User: A lone tyrosine sits among arginines and lysines at this site on an Acinetobacter DNA binding HTH domain-containing protein. How should I judge variants of an antibody Fv against it?

Target: MNTKVNLPIYTEQQVKAIVRSIIESKDSNIYNEVVQVFEKPLIEELLIQERGNQTRVALRLGLNRGTLRKKLYTHGILNEGNV

Starting design: VH: EVQLVESGGGLVQPGGSLRLSCAASGFTLSDYFMNWVRQAPGKGLEWVGEIGSKMNNNHTHYAESVKGRFTISRDDSKNSLYLQMNSLKTEDTAVYYCAVESPIKKGDSTHAFSLDPWGQGTTVTVSS VL: DIVMTQTPLSLSVTPGQPASISCKSSQSLIDVDGDDGLNWVLQKPGQSPQRLIYEASNRFSGVPDRFSGSGSGTDFTLKISRVEAEDVGVYYCMQLSDRPTFGQGTKLEIK

The two are predicted to dock like this:
Amino acid sequence: MNTKVNLPIYTEQQVKAIVRSIIESKDSNIYNEVVQVFEKPLIEELLIQERGNQTRVALRLGLNRGTLRKKLYTHGILNEGNV
Amino acid sequence: EVQLVESGGGLVQPGGSLRLSCAASGFTLSDYFMNWVRQAPGKGLEWVGEIGSKMNNNHTHYAESVKGRFTISRDDSKNSLYLQMNSLKTEDTAVYYCAVESPIKKGDSTHAFSLDPWGQGTTVTVSS
Amino acid sequence: DIVMTQTPLSLSVTPGQPASISCKSSQSLIDVDGDDGLNWVLQKPGQSPQRLIYEASNRFSGVPDRFSGSGSGTDFTLKISRVEAEDVGVYYCMQLSDRPTFGQGTKLEIK
């Protein structure tokens, strides 16, 4: 997905349809669910672009490194066990 | 049993080079961020640098005091971490520790972080 | 870099008495979940550092409950309700909100 020069690819109507689909599939915790649906692919694409450089991804997201790492576990991108 | 063992410390002259090793057992080292931390005689703990997990594409970062002189690497086949130290200065004299940046599972899908375990340390003395 | 400042740098305590160590960070350690990336670490004489507290207030397994952590944001405290001889060593606060940084350490001695 490319949102730079191709911003018209996703119209307001298309985004609303995605959001509506999430709302209709859930009875509760909708705010978090909507955030998670977009946040996960955002992080995944940035990890690809930055070749796994979590420091660079955190910088581009405006997050500190610790916050990004927590989100990687939340989204199942990291599945490390306790040591 | 989870364990880290550092080795390779010794006496070296200023301007010299030394390579430290950190051998891991009981876990796969490449799954975690690994850190080098040092402690000068009579002083506190000072972070030296890190190498990211394999998922992080092994990216490295360094304290400004060692940048350009120290290089962290990992050998997955030996489950070992290395610190290559070049252009050593007397202020690099310290005990060097390796430590795992470990996730702590707190509940459903949330995690905290700590440095644990730590190795026993290896002593580097840089003197003329 | 996040600067961690500990006070006092040295503490001499009669056995059985309480001890309190302060740690201040140059910027907030709170993440978006409201958790602080603040750890406490103990280095006993002749030993490597060992874990005590994560996220400001959570004890690791095996850490006696006389140790408690509190605080949030930029101001944190480690308390020992009744100091024992085995508690001697240097206590460090350490932040993991970003690249690890440590306080200067607080040396705890028995008088």

Expert: Compare each candidate with the current lead, initially the starting design. Every structure and binding verdict here is computed, not measured. Numbering runs sequentially along each chain.

User: Does changing heavy-chain histidine 59 to threonine make this binder stickier to the target?

Expert: No, it is predicted to be less sticky. Neither version of this CDR-H2 position yields a reliable placement on the target, so contacts cannot explain the loss.

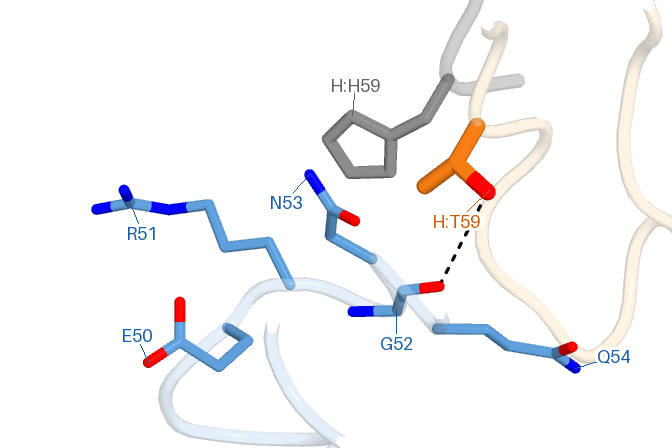
Heavy-chain histidine 59 (gray) to threonine (orange), with target Arg51, Asn53 and Gln54 in blue. Each close-up shows one of several predicted models, with close polar atoms joined by dashes; only those that persist from model to model count as bonds in the text.

User: State whether heavy-chain serine 102 to arginine is favourable or unfavourable for binding.

Expert: Neither; it looks neutral in the prediction. A long, positive side chain in CDR-H3 leaves the binding arrangement uncertain, and serine stays.

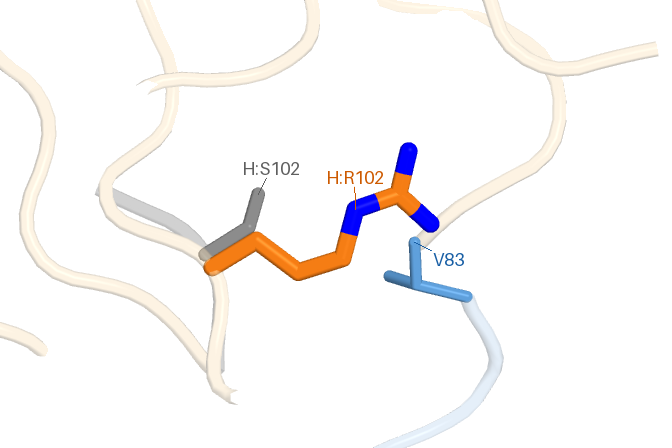
Heavy-chain serine 102 to arginine, with target Val83.

User: How would heavy-chain asparagine 57 to aspartate change the interaction with the target?

Expert: It would be expected to weaken it. This CDR-H2 residue keeps its size and gains a negative charge, but neither model is dependable enough to identify its partners.

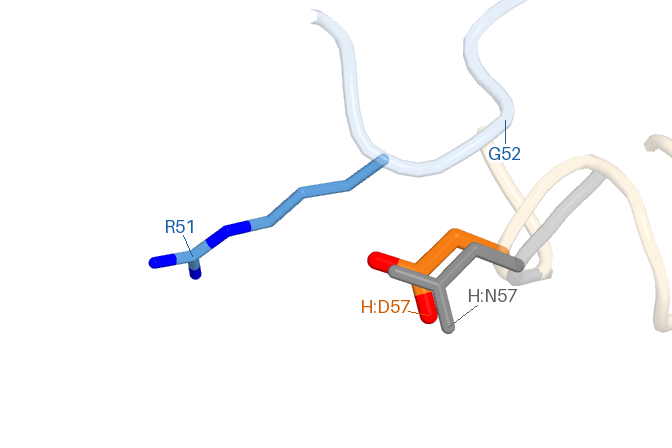
Heavy-chain asparagine 57 to aspartate, with target Arg51 and Gly52.

User: Does light-chain glutamate 55 to arginine make the binder stickier?

Expert: No, less sticky, as modelled. Reversing this CDR-L2 charge may suit a basic surface poorly, though there are no trustworthy contacts to confirm that.

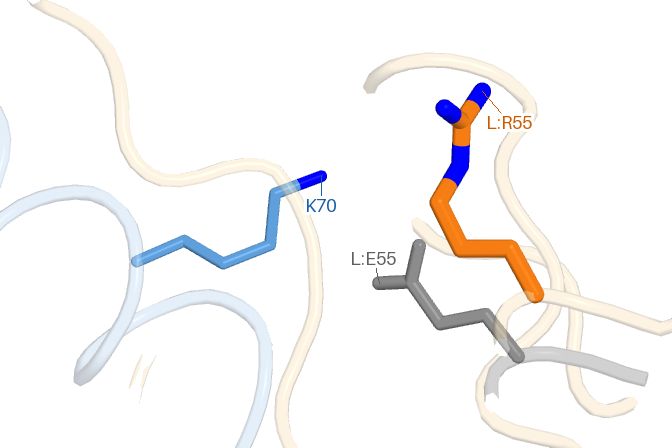
Light-chain glutamate 55 to arginine, with target Lys70.

User: Is heavy-chain asparagine 56 to arginine favourable or unfavourable?

Expert: Unfavourable, by prediction. It adds bulk and positive charge to CDR-H2, and with the antibody's placement unresolved, either could be responsible.

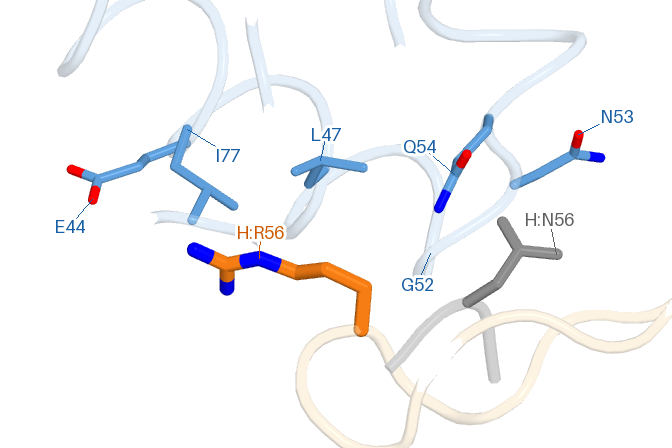
Heavy-chain asparagine 56 to arginine, with target Glu44, Leu47 and Gln54.

User: How would heavy-chain asparagine 56 to histidine affect the interaction?

Expert: It likely wouldn't change it, according to the model. Trading the amide for a mostly neutral ring leaves the docking unsettled. The starting design remains the current lead.

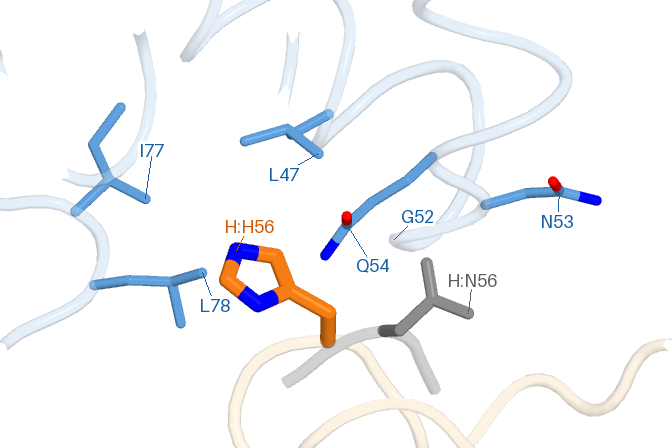
Heavy-chain asparagine 56 to histidine, with target Leu47, Gln54 and Leu78.

User: Is the binder stickier with light-chain serine 97 to glycine?

Expert: No, it is computed to be less sticky. Glycine removes the side chain and may loosen CDR-L3, but the complex is too uncertain to support an explanation from contacts.

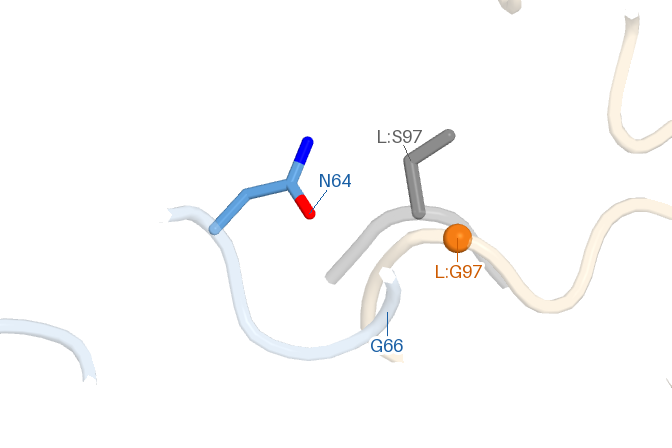
Light-chain serine 97 to glycine, with target Asn64 and Gly66.

User: State whether heavy-chain asparagine 56 to aspartate is favourable or unfavourable.

Expert: Favourable in the prediction, and this candidate becomes the current lead. Where there was no reliable placement, heavy-chain Asp56 now rests against target Gln54 and hydrogen-bonds to its backbone. Aspartate is about the size of asparagine, so its negative charge plausibly matters, which also fits histidine making little difference and arginine doing worse.

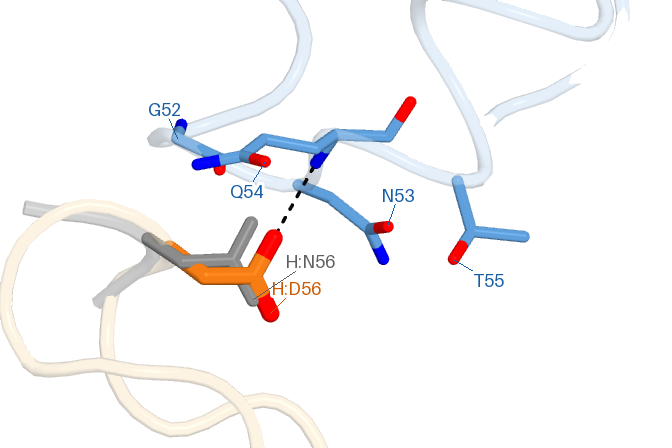
Heavy-chain asparagine 56 to aspartate, with target Asn53, Gln54 and Thr55.

User: How would heavy-chain phenylalanine 113 to leucine change the interaction?

Expert: It is predicted to strengthen it, so leucine joins heavy-chain Asp56 in the current lead. In CDR-H3, phenylalanine lies against target Arg69 and Tyr73, whereas leucine meets Gly66, Lys70 and Tyr73. The smaller, branched side chain may fit this helical face better.

Farther away, heavy-chain Tyr32 trades a hydrogen bond to the backbone of target Gly81 for bonds to those of Glu80 and Asn82. The heavy-chain Gly26 backbone also bonds to target Asn82, and heavy-chain Asp31 no longer crowds the like-charged target Glu80.

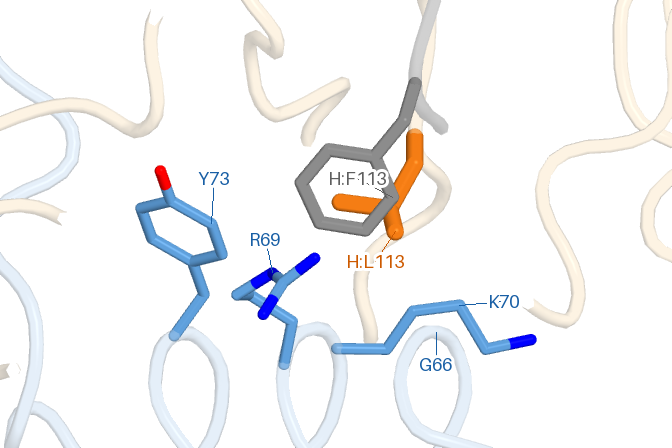
Heavy-chain phenylalanine 113 to leucine, with target Gly66, Arg69, Lys70 and Tyr73.

User: Does heavy-chain lysine 105 to glutamate make the binder stickier?

Expert: No, the model makes it less sticky. The CDR-H3 lysine only grazes target Glu80, but glutamate puts a like charge beside it, probably causing repulsion. Among other shifts, heavy-chain Glu50 gains a salt bridge to target Arg69, while light-chain Asp98 loses one to target Arg65.

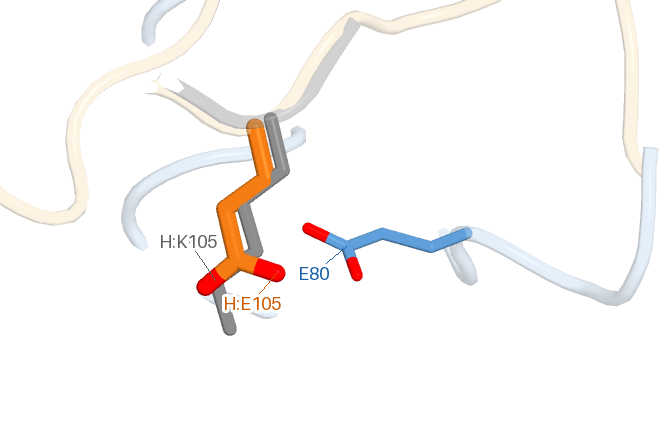
Heavy-chain lysine 105 to glutamate, with target Glu80.

User: Is heavy-chain glutamate 101 to glutamine favourable or unfavourable?

Expert: Unfavourable, as computed. This CDR-H3 residue still leans on target Arg69, but its salt bridge becomes a hydrogen bond. The charge seems to matter here, since new salt bridges from heavy-chain Glu50 to target Arg69 and from light-chain Asp35 to target Lys70 do not compensate.

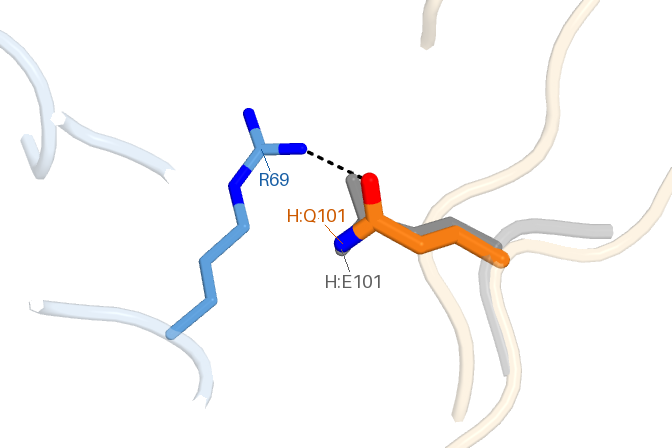
Heavy-chain glutamate 101 to glutamine, with target Arg69.

User: What would heavy-chain threonine 110 to leucine do to the interaction?

Expert: It would weaken it, the prediction says. Both residues merely brush target Thr74, so the cost may come from disturbing CDR-H3. Heavy-chain His111 loses its packing and backbone hydrogen bond with that threonine, although the heavy-chain Ser109 backbone picks up a bond to it.

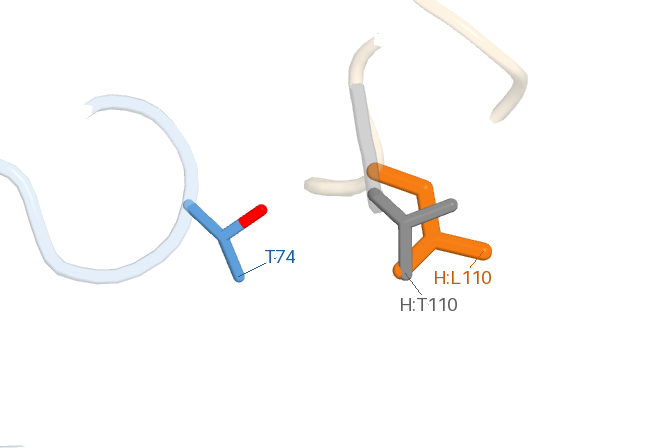
Heavy-chain threonine 110 to leucine, with target Thr74.

User: Does heavy-chain serine 53 to lysine make the binder stickier?

Expert: No, it is predicted to be far less sticky. The CDR-H2 serine hardly reaches target Gln54 and Leu78. Lysine hydrogen-bonds to the backbone of target Asn79, but heavy-chain Asp56 loses its bond to target Gln54, and contacts with target Asn82 and Val83 also go. A long, positive side chain may displace its neighbours on this already basic surface.

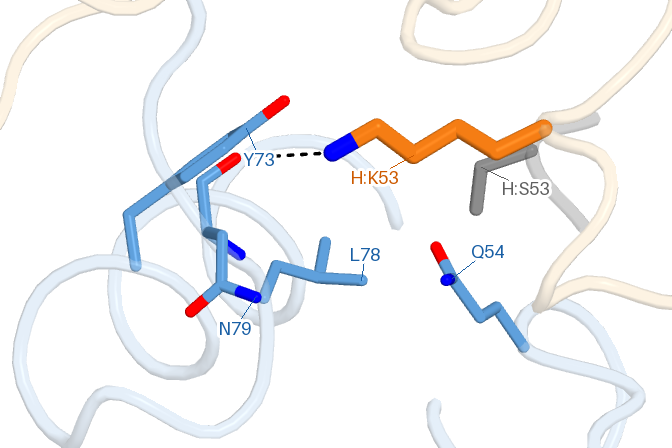
Heavy-chain serine 53 to lysine, with target Gln54, Leu78 and Asn79.

User: State whether light-chain valine 32 to tyrosine is favourable or unfavourable.

Expert: Unfavourable in the model. The CDR-L1 valine sits against target Leu63, and tyrosine keeps that contact while reaching Lys71 too. However, heavy-chain His111 loses its packing against target Thr74, suggesting that the larger ring shifts the fit elsewhere.

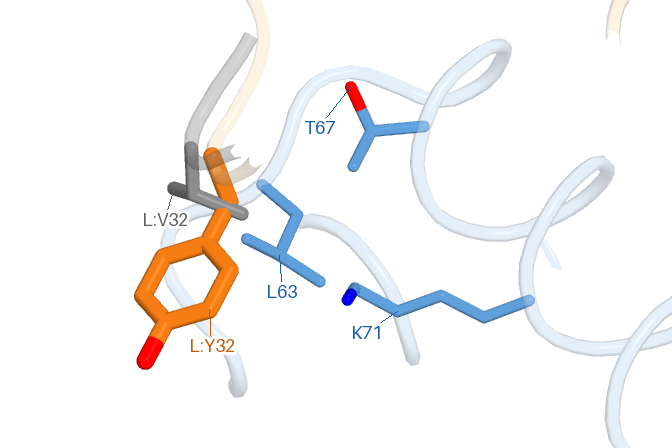
Light-chain valine 32 to tyrosine, with target Leu63, Thr67 and Lys71.

User: How would heavy-chain aspartate 56 to serine change the interaction?

Expert: It would be expected to weaken it. Serine still touches target Gln54 but loses the hydrogen bond to its backbone. Being shorter and uncharged, it is probably a poorer partner there.

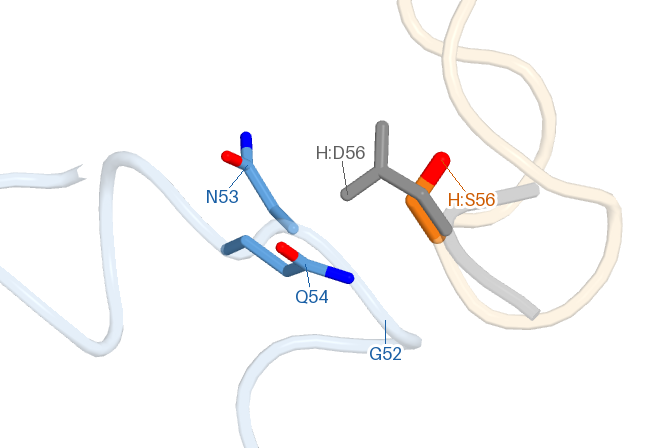
Heavy-chain aspartate 56 to serine, with target Gly52, Asn53 and Gln54.

User: Is the binder stickier with heavy-chain lysine 105 to threonine?

Expert: No, less sticky, by prediction. A glancing contact with target Glu80 gives way to one with Asn82, and heavy-chain Gly26 and Tyr32 lose their hydrogen bonds to these residues, with Tyr32 bonding to target Gly81 instead. Since glutamate also does worse here, lysine's positive charge may help position this target loop.

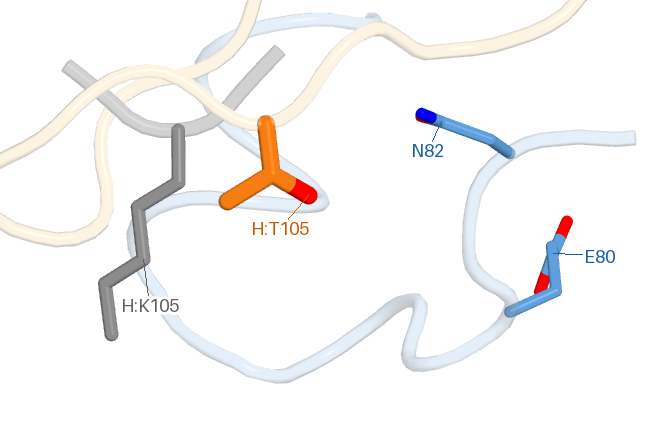
Heavy-chain lysine 105 to threonine, with target Glu80 and Asn82.

User: Is heavy-chain serine 53 to aspartate favourable or unfavourable?

Expert: Strongly favourable, as predicted, and this candidate becomes the current lead. Where serine makes only faint contact, aspartate hydrogen-bonds to target Gln54 and forms a salt bridge with target Arg69. A short acid appears to complement this basic patch, consistent with lysine's large penalty.

Target Arg65 also exchanges its salt bridge with light-chain Asp98 for one with heavy-chain Glu101, and gains packing from heavy-chain Phe33.

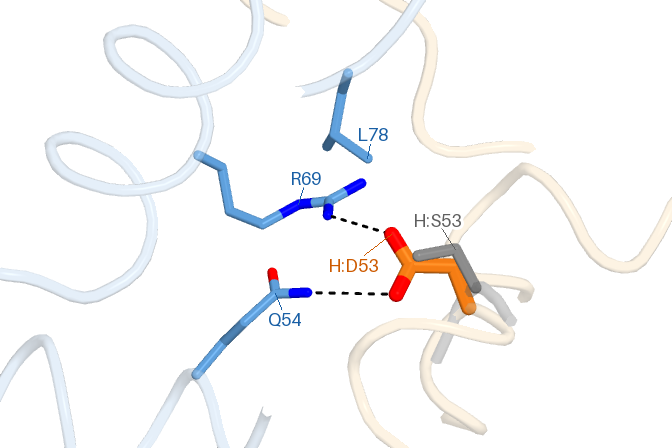
Heavy-chain serine 53 to aspartate, with target Gln54, Arg69 and Leu78.

User: How would heavy-chain aspartate 56 to asparagine change the interaction?

Expert: It is predicted to weaken it greatly. Asparagine keeps both the packing on target Gln54 and the bond to its backbone, so its own contacts do not explain the drop. Elsewhere, heavy-chain Asp53 loses its hydrogen bond to target Gln54, and heavy-chain Phe33 and Met55 part from target Arg65 and Leu47, respectively. The negative charge may help seat the whole region.

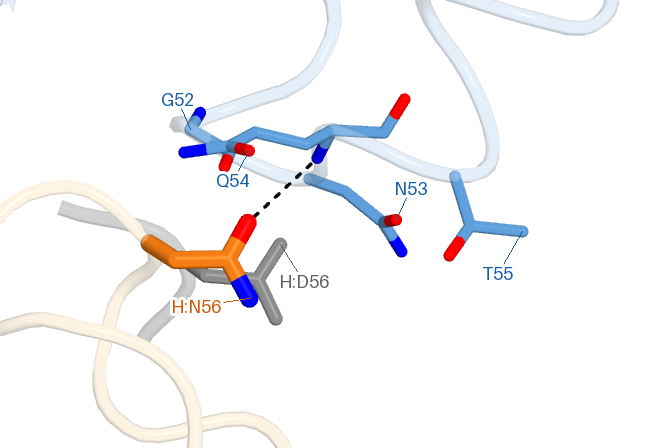
Heavy-chain aspartate 56 to asparagine, with target Asn53, Gln54 and Thr55.

User: Which candidate ranks highest overall?

Expert: The one combining heavy-chain serine 53 to aspartate, asparagine 56 to aspartate and phenylalanine 113 to leucine. Its predicted binding is far better than the starting design's, and its interface is modelled with confidence.

Its sequence: VH: EVQLVESGGGLVQPGGSLRLSCAASGFTLSDYFMNWVRQAPGKGLEWVGEIGDKMDNNHTHYAESVKGRFTISRDDSKNSLYLQMNSLKTEDTAVYYCAVESPIKKGDSTHALSLDPWGQGTTVTVSS VL: DIVMTQTPLSLSVTPGQPASISCKSSQSLIDVDGDDGLNWVLQKPGQSPQRLIYEASNRFSGVPDRFSGSGSGTDFTLKISRVEAEDVGVYYCMQLSDRPTFGQGTKLEIK

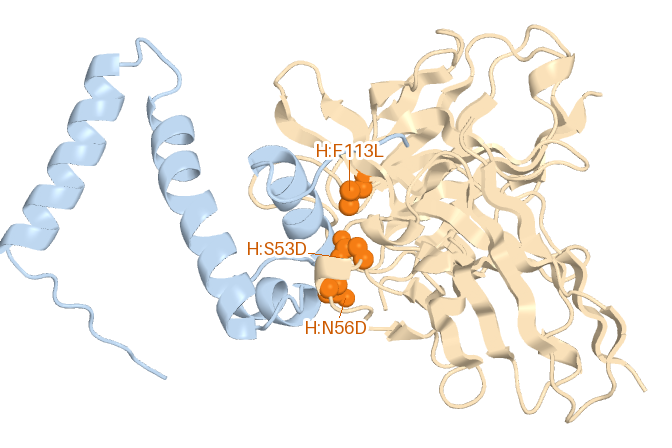
The whole complex, with the target pale blue, the binder pale orange and the side chains that differ from the start as orange spheres.

User: What does this target want from a binder?

Expert: The predictions favour well-placed acids. Heavy-chain Glu50, Asp53 and Glu101 pair with target Arg65 and Arg69, while light-chain Asp31, Asp33 and Glu55 pair with target Lys70 and Lys71. Heavy-chain Asp56 holds the backbone of target Gln54, and no other residue tried there matches it.

Around these charges, the models favour nonpolar packing without excess bulk. Heavy-chain Leu113 lies along the target helix bearing Tyr73, and light-chain Val32 meets target Leu63. Heavy-chain Phe33 rests against both target arginines, and heavy-chain Met55 covers target Leu47, Ile77 and Leu78. Toward the target's C-terminus, heavy-chain His111 and Tyr32 combine packing with hydrogen bonds, and heavy-chain Lys105 is preferred beside target Glu80.

The predictions argue against positive side chains at heavy-chain 53 and 56 or light-chain 55, neutral replacements at heavy-chain 56 and 101, and the larger residues tried at heavy-chain 110 and 113 or light-chain 32. Acids are not favoured everywhere, either: they do worse at heavy-chain 57 and 105, so each appears to need a suitable partner within reach.